Researcher: The target is the ATP synthase epsilon chain from Cyanophyceae: MTLTVQVVTPAGVVWQAIAQEVILPSTTGHLGVLSGHIPLMTFIDTGVMRVRTGQEWMAIAVMNGFAQIGADEVTVIVNGAECGNQIDRQVAQADVDAATEQVTQAESRRDRIKADQALKRAQVRLKATQET

The starting design is an 84-residue minibinder: SFEKKFEAMMKKSGKSPEEKLDILMKLLMKSSGDDAFEVMEAFLELIKKHPKEAEKILTKKAKTDPNEVMKVFFKFFELLEEDQ

Predicted starting complex, target first:
Amino acid sequence: MTLTVQVVTPAGVVWQAIAQEVILPSTTGHLGVLSGHIPLMTFIDTGVMRVRTGQEWMAIAVMNGFAQIGADEVTVIVNGAECGNQIDRQVAQADVDAATEQVTQAESRRDRIKADQALKRAQVRLKATQET
Amino acid sequence: SFEKKFEAMMKKSGKSPEEKLDILMKLLMKSSGDDAFEVMEAFLELIKKHPKEAEKILTKKAKTDPNEVMKVFFKFFELLEEDQ
């Protein structure tokens, strides 16, 4: 009883595996997916997704996007993704500090949108280092 | 202006979250530059306010018109890839 999981970004497939469980940061809340889950397409918040392969959990920082669930497949299509164990925690903390400052200095709607997204990305990257 | 026209449309009473989401998806595909970012922000806000309704609509559209859903994905990537 397994799932086929893919995490896809504009750069291509970032992560792919056979998994037993996926927890997604859906806009509806944390969405748990096991084999046999009904067909669903859901929006993904910038957040940490978790994937269990065997008995081990992996945290993946994901950006805004969508997920397609069905036929024991989970396809996560997001603006960016990084495995938490590949993120330097000290760098992630520095990125949060820098992004916080940029939000206070954004002068246009476009700059504010980008600054808010950068801050959220940095916060989620930091969180992913802490959750495995 | 686009901003005023957009705000008036979204404030119009009687529109369901489903109707608003459909309008935003279409506007997102028609817009560019700062206007597209504004529509994207409104789209994301609507999803946060009505997450279950948005999920149902997306699931339904993916079954009936997957090309429309994929075009929305590509537009999001285009607008957010520029983290310059």

Where does it sit?

Modeller: Binder helices 3, 4 and 5 cover target strands carrying M41, F43, F66 and I77, plus neighbouring loops. Helix 3 also reaches a target helix at R109, R110 and I113. All structures and binding outcomes here are predictions, with no affinity measurements behind them.

Researcher: What does F76I do? Binder F76 rests against target F66.

Modeller: Predicted binding is about the same, so the starting design remains the incumbent, our best so far. The mutant cannot be placed reliably, leaving its contacts uncertain.

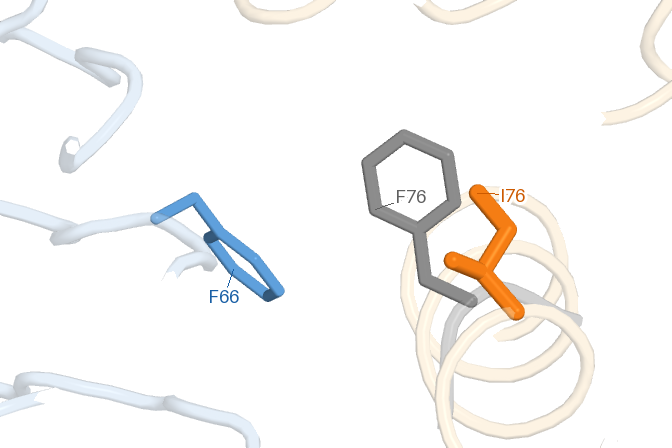
F76I beside target F66, with the old side chain gray, the new one orange and target residues blue. Each close-up shows one of several predicted models, with close polar atoms joined by dashes; the text counts only contacts that most of the models share.

Researcher: And I47A? That isoleucine touches target T27 and F43.

Modeller: The mutant is predicted to bind more weakly and is dropped. Its pose is uncertain, but alanine is probably too short to supply the same packing.

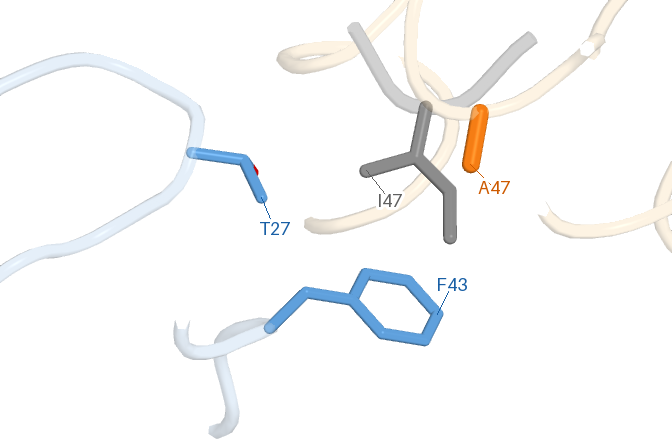
I47A with target T27 and F43.

Researcher: What about E3D+V72Y+Q84W? Binder E3 and V72 lack steady contacts, and Q84 grazes target K114.

Modeller: Predicted binding hardly changes, and the incumbent stays. D3 and Y72 find no steady partner, while W84 meets target N79 and G80, and binder F73 gains target G65. Added contacts need not bring a benefit.

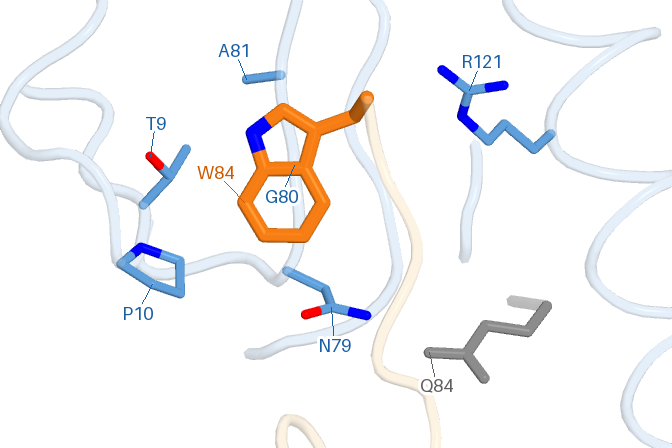
Q84W, with the old binder laid onto the new pose, near target P10, N79 and G80.

Researcher: In helix 5, E81 only brushes target P10. How does E81N fare?

Modeller: It is predicted to bind more tightly and becomes the incumbent. N81 hydrogen-bonds to target N79, suggesting that a shorter, neutral amide suits this loop better than a carboxylate.

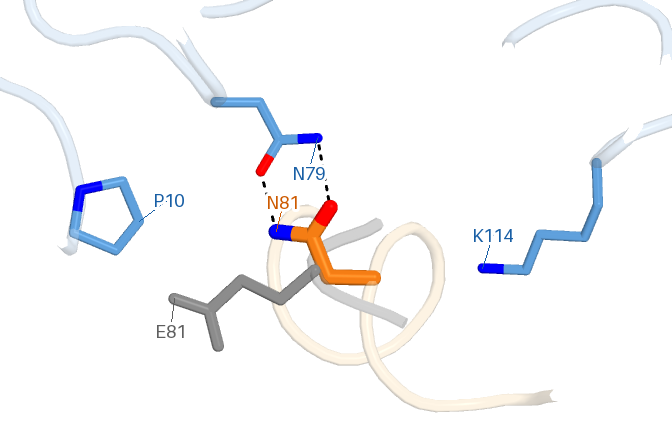
E81N with target P10, N79 and K114.

Researcher: Take F37Y+E38V+K48H, in helix 3. F37 currently contacts target R110 and K114, E38 forms a salt bridge with target R109, and K48 has no steady partner.

Modeller: This mutant is predicted to bind much more tightly, and all three replacements join N81 in the incumbent. Y37 lies against target R109, R110, I113 and K114, while V38 packs against R109. H48 touches target T27 and hydrogen-bonds to target D45. Broader packing along the basic helix and the new polar contact may both help, but their contributions cannot be separated.

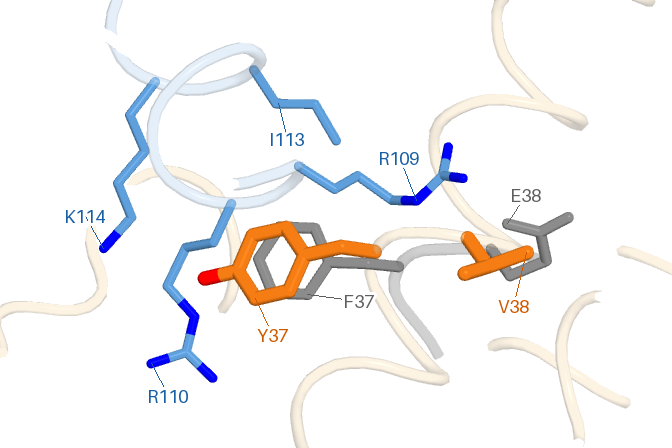
F37Y+E38V with target R109, R110, I113 and K114.

Researcher: What of F77M+L80F+E82Q? F77 nestles among target P10, G65, I77, V78 and N79. L80 touches target Q117, and E82 has a backbone hydrogen bond with target K114.

Modeller: It is predicted to bind more weakly, so the incumbent stands. M77 retains only target P10, F80 adds target N64, and Q82 keeps the backbone bond. Packing by binder M70 and F73 also shifts. The loss around position 77 may matter, though methionine alone cannot be blamed.

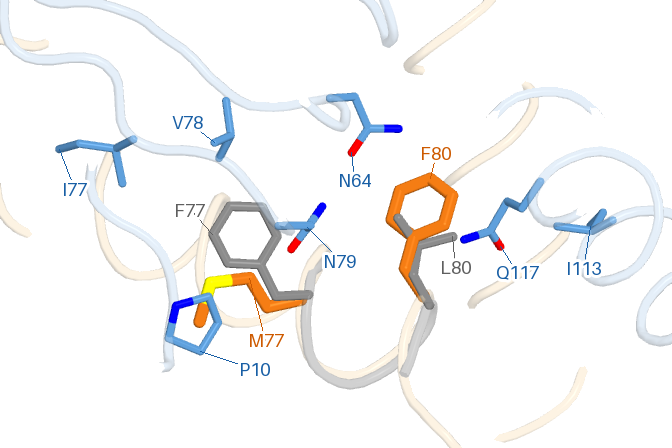
F77M+L80F with target P10, N64, I77, N79 and Q117.

Researcher: How does I47A behave in this incumbent, where I47 touches just target F43?

Modeller: Here it is predicted to bind much more weakly and is dropped again. There is no dependable pose, but losses in both backgrounds suggest that hydrophobic bulk beside target F43 matters.

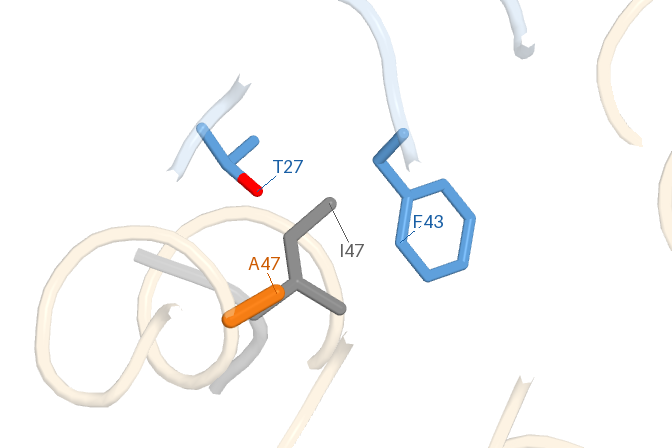
I47A in the newer background, with target T27 and F43.

Researcher: Consider Y37F+L58M+T59V. Y37 lies along the target's basic helix, L58 covers target M41, T42 and F43, and T59 hydrogen-bonds to the backbone of target M41.

Modeller: The combination is predicted to bind far more weakly and is set aside. F37 loses target R109, M58 keeps only target F43, and V59 touches target M41 without the hydrogen bond, since valine lacks threonine's hydroxyl. Any of these losses could contribute. Gains elsewhere, including a salt bridge from binder E7 to target R109, apparently fail to compensate.

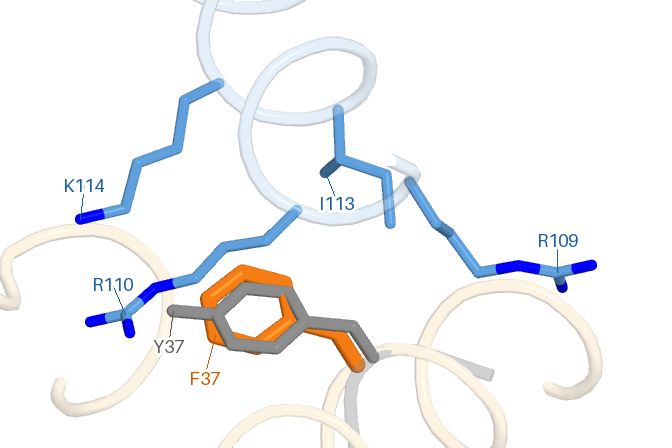
Y37F with target R109, R110, I113 and K114.

Researcher: And F73M+F77M+Q84E? F73 contacts target F43, G65 and F66, F77 fills its site around target P10 and I77, and Q84 has no steady contact.

Modeller: Predicted binding is essentially unchanged, as is the incumbent. M73 keeps target F43 and F66, and E84 stays free. M77 reaches target G65, F66, I77, V78 and N79, making a backbone hydrogen bond with N79 as binder N81 loses its own bond there. Flexible methionine can apparently stand in for these rings when packing is largely preserved.

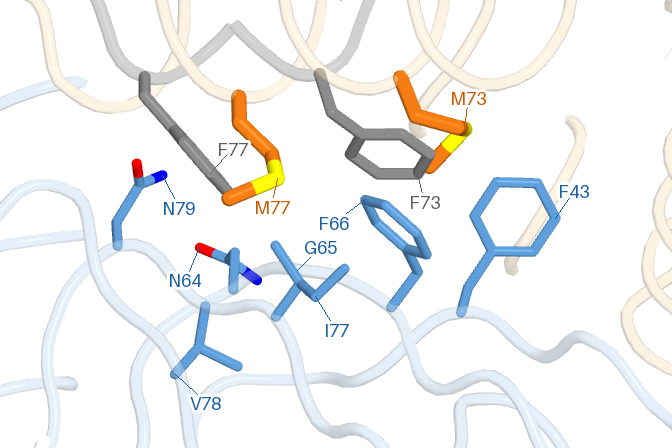
F73M+F77M with target F43, G65, F66, I77, V78 and N79.

Researcher: Binder M70 leans on target F66 and I77. What happens with M70A?

Modeller: That mutant is predicted to bind more weakly and is not kept. A70 makes no steady contact, and binder F73 and F77 both lose target G65. The long side chain probably covers the hydrophobic patch and helps seat its neighbours.

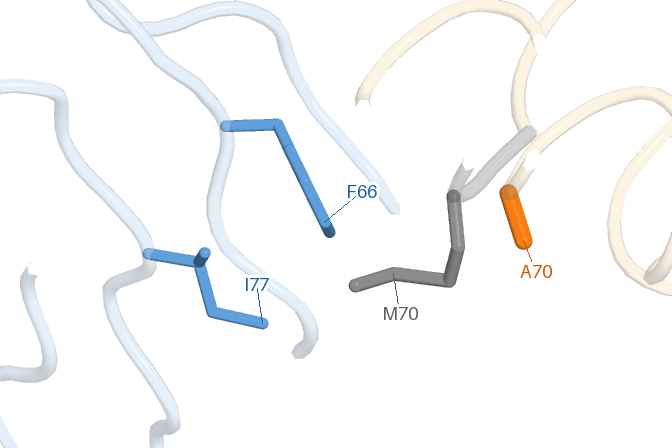
M70A with target F66 and I77.

Researcher: What about V38I, where valine touches target R109?

Modeller: No appreciable change in binding is predicted, so valine stays. Isoleucine meets the same arginine, and its extra carbon seems to add nothing.

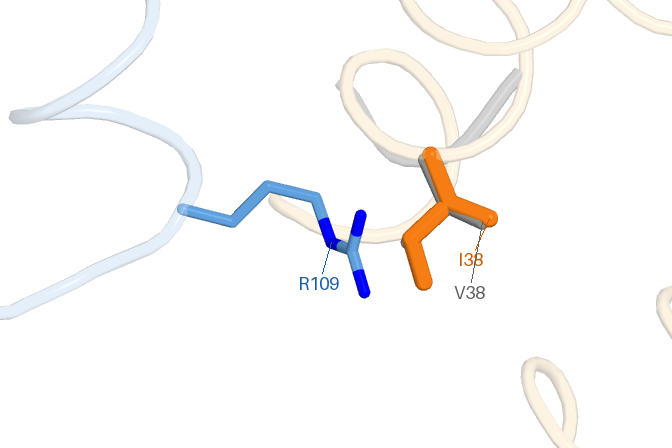
V38I beside target R109.

Researcher: How about F73M+L80Y+E82L? The old residues meet target F43, G65 and F66, target Q117, and target K114, respectively.

Modeller: The incumbent holds, because this mutant is predicted to bind much more weakly. M73 retains only target F66, Y80 moves to target N79, and L82 loses the backbone bond. Since F73M is tolerated in another combination, suspicion falls on the other replacements or their joint effect.

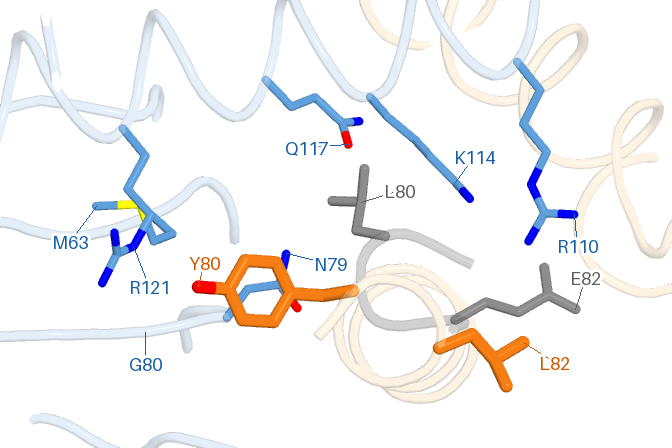
L80Y+E82L with target N79, K114 and Q117.

Researcher: What does L58S do alone? The leucine spans target M41, T42 and F43.

Modeller: With serine, the design is predicted to bind more weakly, so leucine stays. S58 still touches target M41 and F43 and gains a hydrogen bond to the M41 backbone, but loses target T42. That bond probably cannot repay the lost nonpolar bulk.

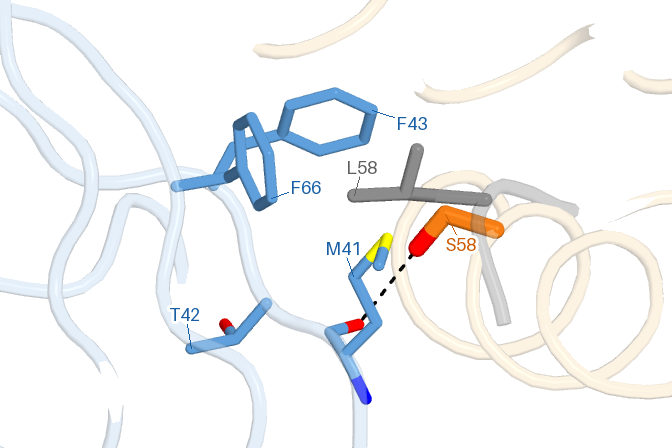
L58S with target M41, T42, F43 and F66.

Researcher: And E41D+E55R+D83H? E41 forms salt bridges with target R109 and R112. E55 contacts target T28, L40 and T42, hydrogen-bonding to T42, while D83 skims target K114.

Modeller: This one is predicted to bind far more weakly and is discarded. Without a trustworthy pose, contacts cannot explain why. Aspartate might fall short of the arginines, or R55 might fit poorly where glutamate accepts a hydrogen bond.

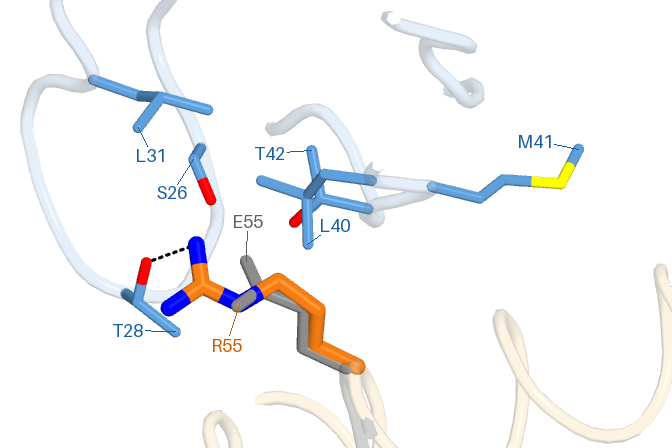
E55R with target T28, L40, M41 and T42.

Researcher: What about F73R+E82A+D83K? F73 sits on target F43, G65 and F66, E82 has its backbone bond with target K114, and D83 lightly touches that lysine.

Modeller: The mutant is predicted to bind much more weakly and is not adopted. R73 contacts target F66 and I77, A82 and K83 have no steady partners, and binder N81 loses its hydrogen bond. Placing charge on a hydrophobic patch may be costly, as may removing acids near the basic helix.

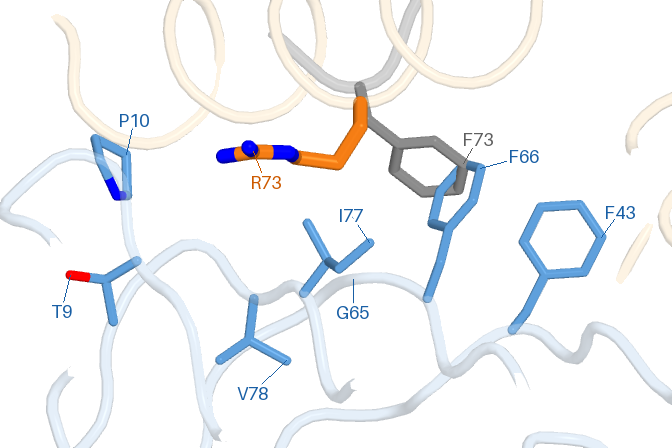
F73R with target F43, G65, F66 and I77.

Researcher: And F77P, replacing the ring that contacts target P10, G65, I77, V78 and N79?

Modeller: It is predicted to bind far more weakly, so phenylalanine stays. P77 reaches only target P10 and N79, and binder N81 loses its hydrogen bond. Proline likely underfills the site and, lacking a backbone NH, may distort helix 5.

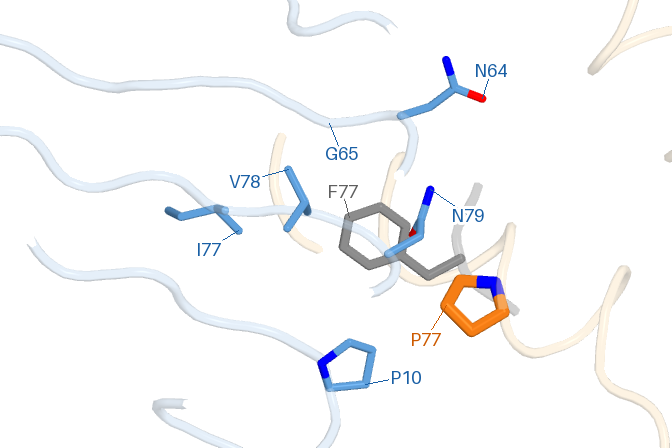
F77P with target P10, G65, I77, V78 and N79.

Researcher: Which design comes out best overall?

Modeller: F37Y+E38V+K48H+E81N, which is predicted to bind much more tightly than the start and has a confidently modelled interface. Its sequence is: SFEKKFEAMMKKSGKSPEEKLDILMKLLMKSSGDDAYVVMEAFLELIHKHPKEAEKILTKKAKTDPNEVMKVFFKFFELLNEDQ

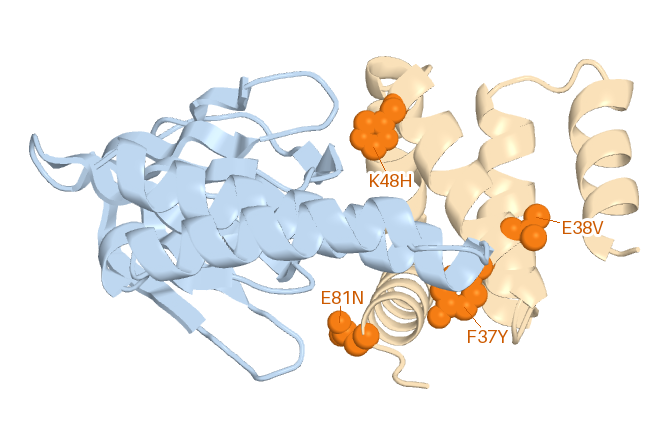
The final complex, with the target pale blue, the binder pale orange and side chains that differ from the start as orange spheres.

Researcher: So what does this target want from a binder?

Modeller: The predictions favor substantial hydrophobic side chains over the target's strands: binder I47 and L58 around target F43 and M41, and binder M70, F73 and F77 around target F66 and I77. Paired methionines at 73 and 77 are tolerated in one combination.

Around that core, they favor hydrogen bonds from binder N81 to target N79, H48 to target D45, E55 to target T42, and T59 to the backbone of target M41. Of these, only N81 is supported by a single replacement. Along the target's basic helix, they favor packing from binder Y37 and valine or isoleucine at 38, with acidic E41 nearby, though the evidence there comes mostly from combined replacements.

They disfavor small residues at binder positions 47, 58 and 70, proline at 77 and, less certainly, arginine at 55 or 73.